Nanobody substitutions against a gammaproteobacterial methyltransferase

A tryptophan stands out in the loop near the C-terminus of the target, a methyltransferase from Gammaproteobacteria. Leucines, phenylalanines and prolines accompany it, and nearby helices add both hydrophobic and charged side chains to the site.

Target sequence: MTSERNQQTVYQIVKKIPPGCVATYGQVADLSNAPGRARWIGYLLRQSPPEEKLPWHRVVNAKGRISFPEGSEKHAMQRRLLEEEGVVFTRGVIDLKQFQWTFSLPDWLFAPPPE

Starting nanobody sequence: QVQLQESGGGLVQAGGSLRLSCAASGSDTILFVMGWYRQAPGKEREFVAGIIAFVYTNYADSVKGRFTISRDNDTVYLQMNSLKPEDTAVYYCAASEGVGRILRDGDVYWGQGTQVTVSS

Predicted starting complex, target first:
């Protein structure tokens, strides 16, 4: 088991976040088989090569805030990218009840195949 | 195009174990949802076990505690312990690349199935 395989899984999960939705670092960690490693997710996203074209802007902290310092260039860029996708900020906070990427197990598992 | 191939089925005595495998190929991205269904003669296909990504598992009540779903990359496994004659069925692998909250049949890939027969 290698950290490179775990890193690639993180990239693939982040690429699945729909435009107009956000995920938290902890949510990405859980989905990537790395529970409890939210800070590591943040590190990987900041270190990702540009050619991966990750939608890193769709990952925010558990309070629904951008993790970059307010006033920084990256904070402004992330906010702009999210707003272009229809995400709304109220006093710097995204309402996770409205915008967090959600799903449930039974949504697909009970669709009967055609006979 | 995504293709799923099941293996590991067979004949086993009640109380025995089998491990099913389903290897996926042809996907450009992670198969976000993978799972197992089964169909006994004269019955409708029913859910057995599912896994979202690598962590969120769910099981039919009839197999909880006896069956375990697990996953390595695009291969999903079903460990079946304490098998009963009622578990006799064709077992189908299912997978989807999609992330939607509601999946239709057209969004799900199916294997051709593997027979599991549990004798008394």
């Amino acid at each position: 088991m290698t950290s490179e395989r775990n890193q690639q899984t993180v990239y693939q999960i982040v690429k699945k976040i729909p435009p107009g939705c956000v995920a938290t670092y902890g949510q990405v960690a859980d989905l990537s088989n790395a529970p409890g490693r939210a800070r590591w997710i943040g590190y990987l996203l900041r270190q990702s090569p540009p050619e991966e074209k990750l939608p890193w802007h769709r990952v925010v902290n558990a309070k629904g805030r951008i993790s970059f310092p307010e006033g920084s260039e990256k904070h402004a860029m992330q906010r702009r990218l999210l707003e272009e996708e229809g995400v709304v900020f109220t006093r710097g906070v995204i309402d996770l009840k409205q915008f967090q990427w959600t799903f449930s197990l039974p949504d697909w598992l009970f669709a009967p195949p055609p006979e | 195009q995504v293709q799923l191939q099941e293996s590991g089925g067979g004949l086993v005595q009640a109380g025995g174990s089998l491990r099913l495998s389903c290897a996926a190929s042809g996907s450009d991205t992670i198969l976000f949802v993978m799972g197992w269904y089964r169909q006994a003669p004269g019955k409708e296909r029913e859910f057995v076990a599912g896994i979202i990504a690598f962590v969120y598992t769910n099981y039919a009540d009839s197999v909880k505690g006896r069956f375990t779903i697990s996953r390595d990359n695009d291969t999903v496994y079903l460990q079946m312990n304490s098998l009963k004659p009622e578990d006799t069925a064709v077992y189908y692998c299912a997978a989807s690349e999609g992330v939607g909250r509601i999946l239709r049949d057209g969004d799900v890939y199916w294997g051709q199935g593997t027979q599991v027969t549990v004798s008394s």

All structures and binding outcomes here are computational predictions, and none comes from an assay. Numbering is sequential along each chain and follows no antibody scheme. Each step modifies the baseline, meaning the best design so far, and only a predicted gain is carried forward.

Step 1. The way I see it, Y56F+I102V is a non-event for predicted binding. In CDR2, Tyr56 rests against target Leu31 and Phe103, while phenylalanine keeps only Leu31. In CDR3, Ile102 has no stable partner, and valine just grazes target Ser104. The tyrosine hydroxyl appears dispensable in this setting.

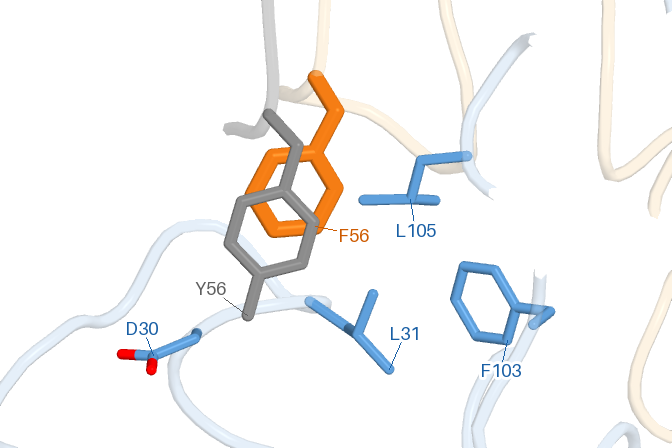
Y56F, with the old side chain in gray, the new one in orange, and target Asp30, Leu31, Phe103 and Leu105 in blue. Throughout, dashed lines are the polar contacts of just the one model drawn; the text counts only contacts that most of the models share.

Step 2. Within the binder, the F32K+G35N change sharply decreases its predicted affinity for the target. Phe32 in CDR1 sits among target Ile13, Trp101 and Phe103, whereas Gly35 makes no lasting contact. The variant cannot be placed reliably. A charge in that hydrophobic cluster is a plausible cause, though asparagine could also disturb the nanobody's fold.

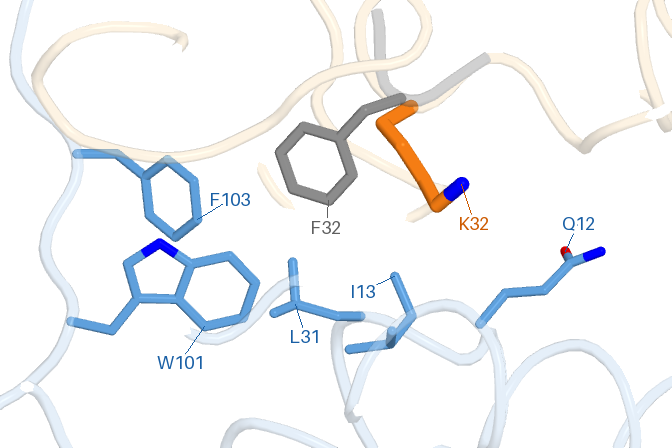
F32K with target Gln12, Ile13, Leu31, Trp101 and Phe103.

Step 3. Scoring F32S+A53D. Verdict: a large predicted loss. Serine removes the ring that meets target Ile13, Trp101 and Phe103, and aspartate puts a charge where CDR2 Ala53 touches target Leu31. No dependable binding geometry emerges. I infer that polar groups suit one or both of these greasy spots poorly.

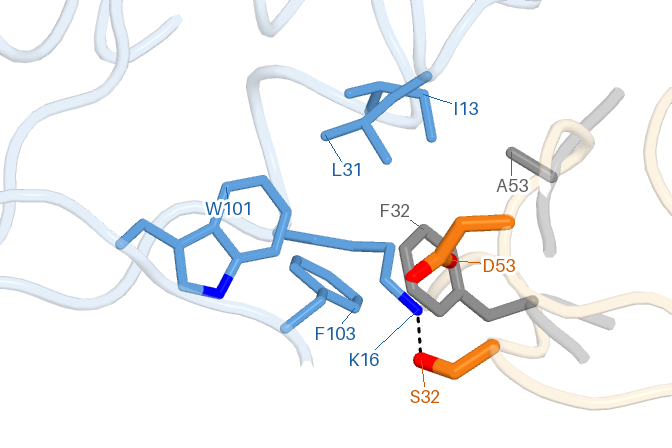
F32S+A53D with target Ile13, Lys16, Leu31, Trp101 and Phe103.

Step 4. The way I see it, A94L+V99W leaves predicted binding about where it is. In CDR3, Ala94 skims target Trp108, but leucine finds no steady partner. Binder Val99 leans on target Lys16, while tryptophan meets target Phe103 instead, and the nanobody shifts. The extra bulk seems only to trade contacts.

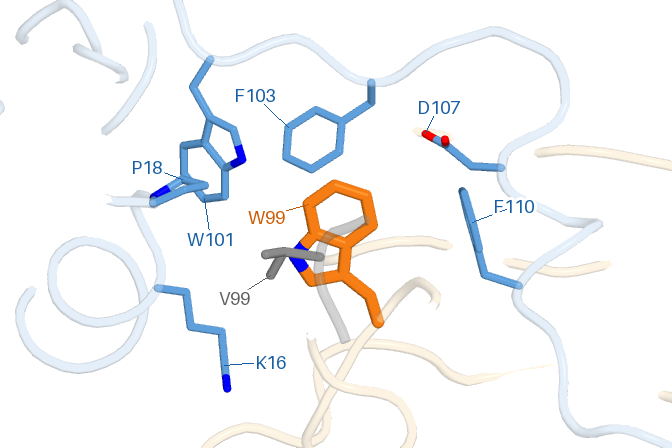
V99W with target Lys16, Pro18, Trp101, Phe103, Asp107 and Phe110.

Step 5. Within the binder, T29E+G50L increases its predicted affinity. In CDR1, Thr29 simply touches target Lys16, whereas glutamate forms a salt bridge with it. In CDR2, Gly50 hardly reaches target Leu109, whereas leucine settles against target Leu105 and Trp108. As the nanobody repositions, its Phe32 gains target Trp108, its Val33 meets target Phe110, and its Tyr37 hydrogen-bonds to the Phe110 backbone, although its Ile52 leaves target Leu105. Charge pairing and hydrophobic filling may both help, and both substitutions enter the baseline.

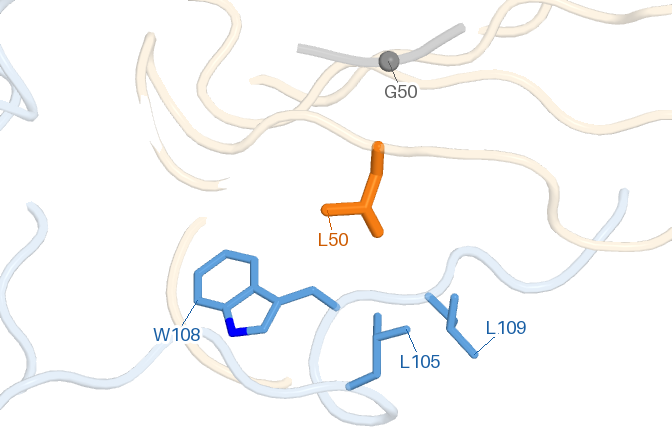
G50L with target Leu105, Trp108 and Leu109.

Step 6. Scoring I30Y+R101Y. Verdict: a predicted loss. Tyr30 in CDR1 keeps isoleucine's backbone hydrogen bond to target Gln12, lies along target Thr9, Gln12 and Ile13, and bonds to the target's Leu31 backbone. CDR3 position 101 swaps a faint touch on target Asp107 for one on Trp108. Meanwhile, binder Phe32 and Val33 lose target Trp108, and binder Leu103 loses target Phe110, which may outweigh the new helix contacts.

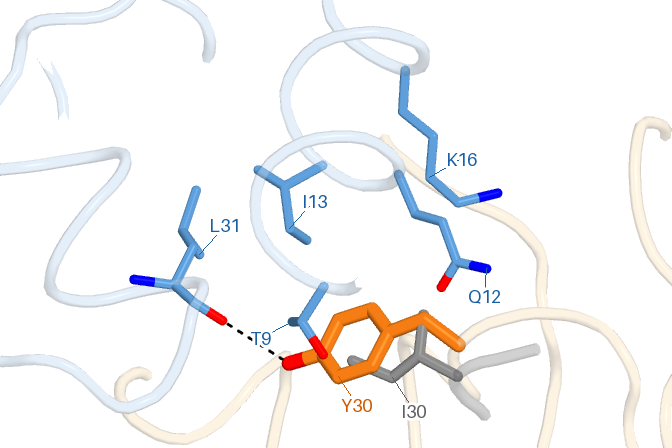
I30Y with target Thr9, Gln12, Ile13, Lys16 and Leu31.

Step 7. The way I see it, S96Y+L103Q is a loss for modelled binding. In CDR3, Ser96 touches target Phe110, while tyrosine reaches Trp108 and Leu109 instead. Binder Leu103 covers target Trp108 and Phe110, and glutamine holds neither. The nanobody moves and gains contacts elsewhere, but its Phe32 and Val33 leave target Trp108. Disrupted hydrophobic packing on the loop is a likely cost.

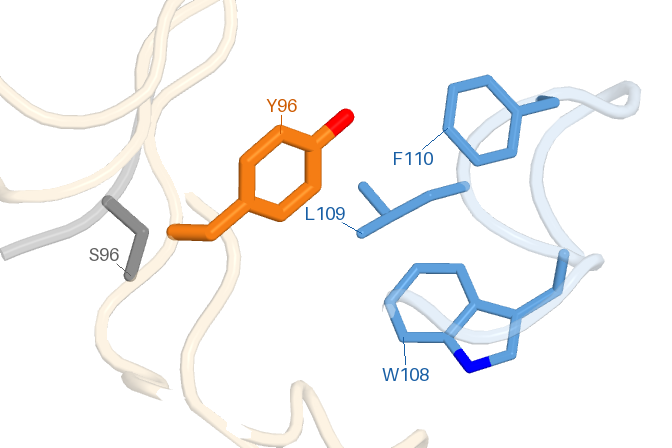
S96Y with target Trp108, Leu109 and Phe110.

Step 8. Within the binder, V55T+Y56G decreases its computed affinity. Thr55 in CDR2 keeps valine's contact with target Asp30 and adds a hydrogen bond to that backbone, but Gly56 gives up the ring lying against target Leu31 and Phe103. The binder shifts, losing CDR1 contacts with target Gln12, Trp108 and Phe110. The new bond apparently cannot compensate.

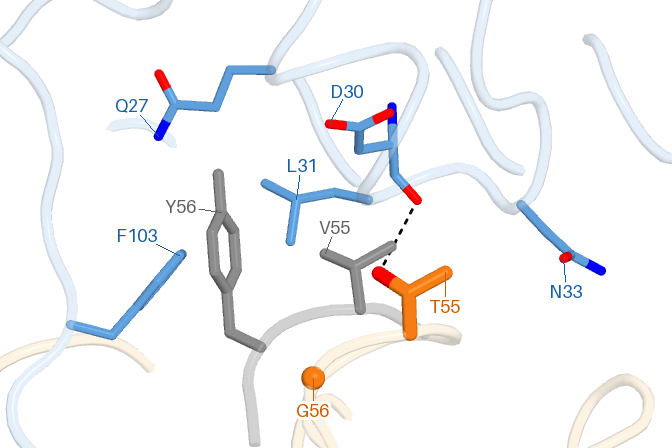
V55T+Y56G with target Gln27, Asp30, Leu31, Asn33 and Phe103.

Step 9. Scoring F32L+Y56F. Verdict: a predicted loss. Binder Phe32 spans target Ile13, Lys16, Trp101, Phe103 and Trp108, while leucine reaches only Phe103. Binder Phe56 again keeps target Leu31 and drops Phe103. Since Y56F is tolerated in step 1, I suspect that leucine underfills the cluster, but that comparison involves a different baseline and partner substitution.

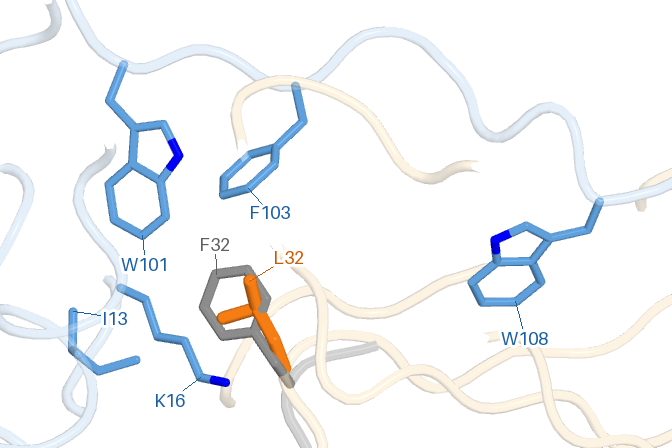
F32L with target Ile13, Lys16, Trp101, Phe103 and Trp108.

Step 10. The way I see it, V55E+G100V is a non-event for computed binding. Glu55 stays against target Asp30, as valine does, bringing like charges together. However, it also reaches target Leu31, where binder Phe54 gains packing and a backbone hydrogen bond, so the effects may cancel. Val100 in CDR3, like glycine, only brushes target Asp107 and Trp108.

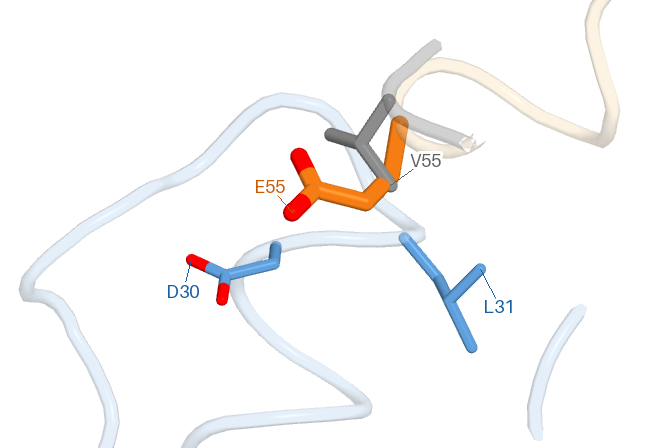
V55E with target Asp30 and Leu31.

Step 11. Within the binder, I52D+R101P greatly decreases its expected affinity. Ile52 in CDR2 nestles against target Phe103 and Trp108, while binder Arg101 scarcely reaches target Asp107. The variant has no trustworthy placement to inspect. Burying a carboxylate against aromatic rings is probably costly, and proline may also distort CDR3.

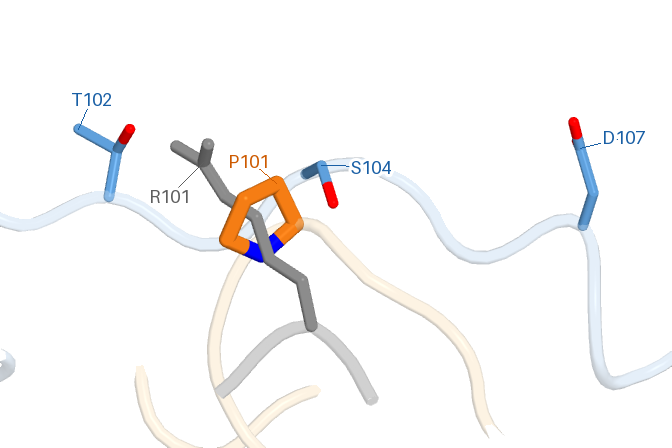
R101P with target Thr102, Ser104 and Asp107.

Step 12. Scoring F32Y+I52F. Verdict: a large predicted loss. Binder Phe32 and Ile52 both bear on target Phe103 and Trp108, and enlarging them together leaves no convincing model of the complex. This shared space may lack room for an added hydroxyl, another ring, or both.

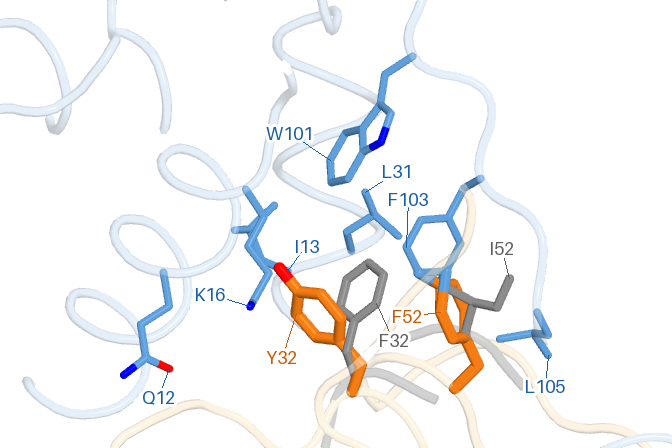
F32Y+I52F with target Ile13, Lys16, Leu31, Trp101, Phe103 and Leu105.

Step 13. The way I see it, V33P+G100F is a loss for predicted binding. Pro33 in CDR1 retains valine's contacts with target Trp108 and Phe110. Binder Phe100 reaches target Pro18 and Pro19, where glycine only skims Asp107 and Trp108, and binder Asp28 gains a backbone hydrogen bond to target Gln12. These contacts do not explain the decline.

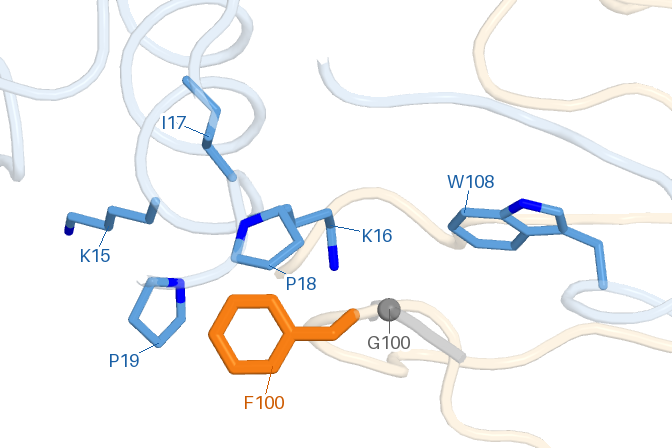
G100F with target Lys15, Lys16, Ile17, Pro18, Pro19 and Trp108.

Step 14. Within the binder, I30N+V55R strongly decreases its modelled affinity. Asn30 loses isoleucine's backbone hydrogen bond to target Gln12 and retains only a glancing contact. Arg55 keeps valine's contact with target Asp30 and extends to Pro35, but forms no salt bridge. A loosened CDR1 or awkward bulk in CDR2 could contribute.

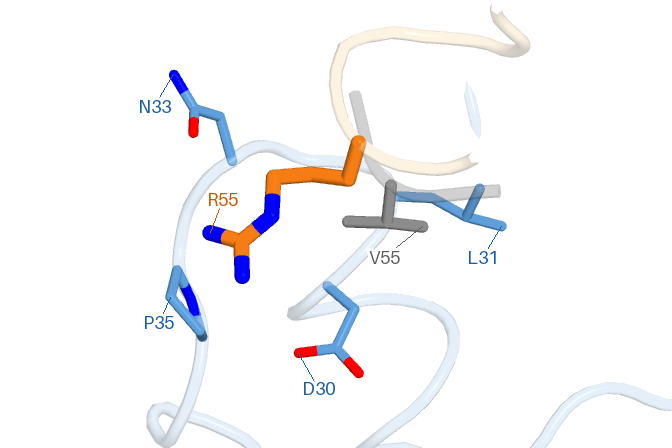
V55R with target Asp30, Leu31, Asn33 and Pro35.

Step 15. Scoring I30V+V55A. Verdict: a large predicted gain. Binder Val30 preserves the backbone hydrogen bond to target Gln12 and now also rests against that residue. Binder Ala55 keeps target Asp30 and adds Leu31, which binder Phe54 also settles onto. Smaller side chains may let both loops seat closer to the helices, although the contact changes are modest for such a gain. Both substitutions join the baseline, their separate shares unknown.

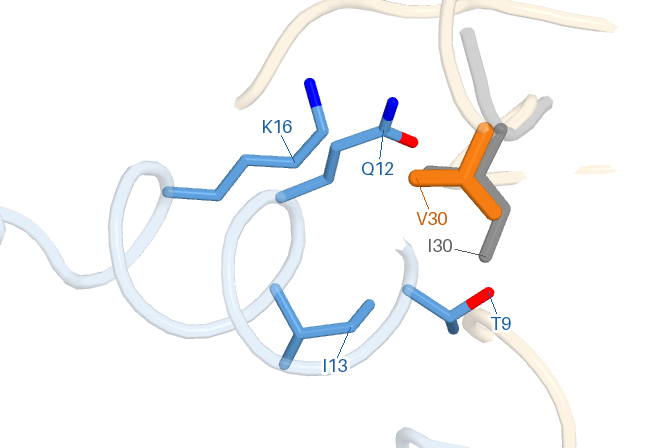
I30V with target Thr9, Gln12, Ile13 and Lys16.

Step 16. The way I see it, E29Q+F54L is a large loss for predicted binding. Uncharged Gln29 forfeits the salt bridge to target Lys16, merely grazing it and Gln12. Leu54 in CDR2 keeps target Asn33 but loses phenylalanine's packing and backbone hydrogen bond with target Leu31. Binder Leu103 picks up target Trp108, apparently too little to offset the weaker hold on the helices.

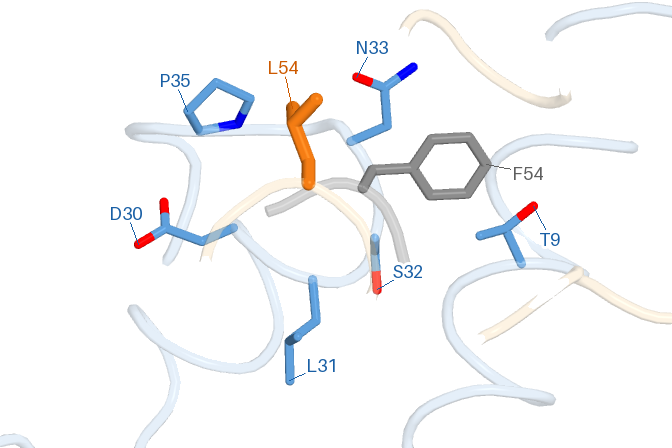
F54L with target Thr9, Asp30, Leu31, Ser32, Asn33 and Pro35.

Step 17. Within the binder, E29T+N58K decreases its predicted affinity. Returning to Thr29 removes the salt bridge with target Lys16. Lys58 in CDR2 still touches target Leu105 but lacks asparagine's hydrogen bond to the target's Phe103 backbone. Packing rearranges elsewhere, and binder Arg101 loses the salt bridge it makes with target Asp107 in this baseline. The missing polar interactions plausibly contribute, but I cannot separate them.

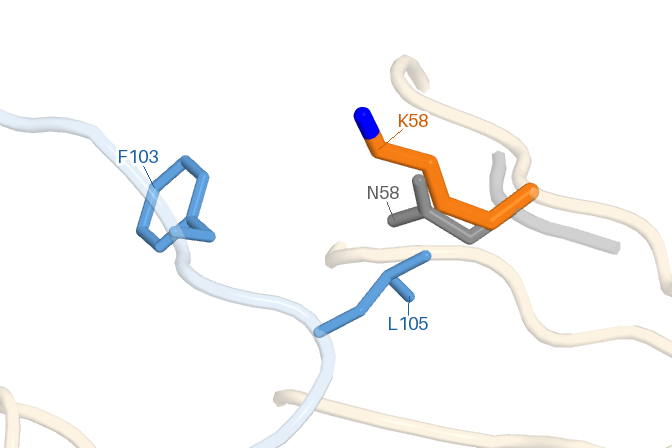
N58K with target Phe103 and Leu105.

Step 18. Scoring A94L+R101H. Verdict: a predicted loss. Binder Ala94 now sits against target Phe110, a contact that leucine fails to keep. Binder His101 meets target Pro18 in place of arginine's salt bridge with Asp107. The nanobody shifts, its Phe32 leaving target Trp108 and its Val33 leaving both Trp108 and Phe110. That retreat from the loop may underlie the result.

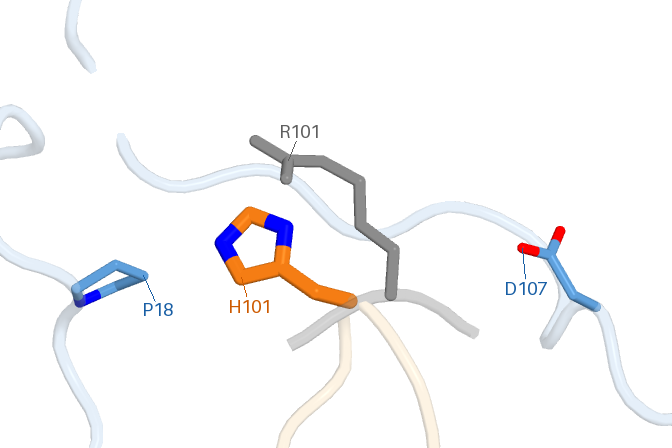
R101H with target Pro18 and Asp107.

Step 19. The way I see it, G100A+I102V is a non-event for expected binding. Binder Gly100 brushes target Asp107 and Trp108, and alanine brushes only Trp108. Binder Val102 loses isoleucine's marginal contact with target Asp107. The salt bridge from binder Arg101 to Asp107 also disappears, suggesting that it contributes little.

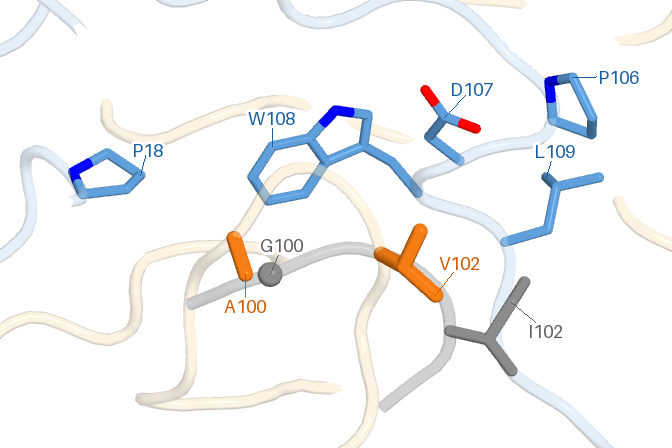
G100A+I102V with target Pro18, Pro106, Asp107, Trp108 and Leu109.

The best design overall is the baseline from step 15, carrying T29E+I30V+G50L+V55A. It is predicted to bind far better than the starting nanobody, and its interface is modelled with confidence.

Final sequence: QVQLQESGGGLVQAGGSLRLSCAASGSDEVLFVMGWYRQAPGKEREFVALIIAFAYTNYADSVKGRFTISRDNDTVYLQMNSLKPEDTAVYYCAASEGVGRILRDGDVYWGQGTQVTVSS

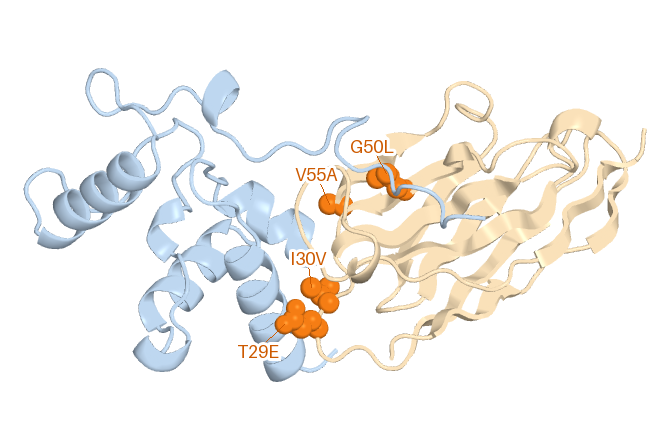
The whole final complex, with the target in pale blue, the binder in pale orange, and side chains that differ from the start as orange spheres.

The predictions favor a binder with a closely fitted hydrophobic center. Binder Phe32 links target Ile13 and Lys16 to Trp101, Phe103 and Trp108, and binder Val33, Leu50 and Ile52 also surround Trp108. Farther along the loop, binder Tyr37, Ala94, Ser96 and Leu103 meet target Phe110. Framework Arg45, Phe47 and Trp110 cover the loop's leucines and prolines, although no step tests them.

Along the helices, the favored binder has Glu29 opposite target Lys16, compact Val30 beside target Gln12, small Ala53 and Ala55 against target Leu31, and aromatic rings at positions 54 and 56. Its Asn58 adds a hydrogen bond to the loop backbone at target Phe103. Because the substitutions come in pairs, these individual preferences remain inferences.

The predictions argue against polar or charged replacements at binder positions 32, 52 and 53, against enlarging 32 and 52 together, and against giving up the negative charge at 29. They also discourage chasing new contacts at the expense of the existing fit, since every variant in which binder Phe32 loses target Trp108 is predicted to bind more weakly.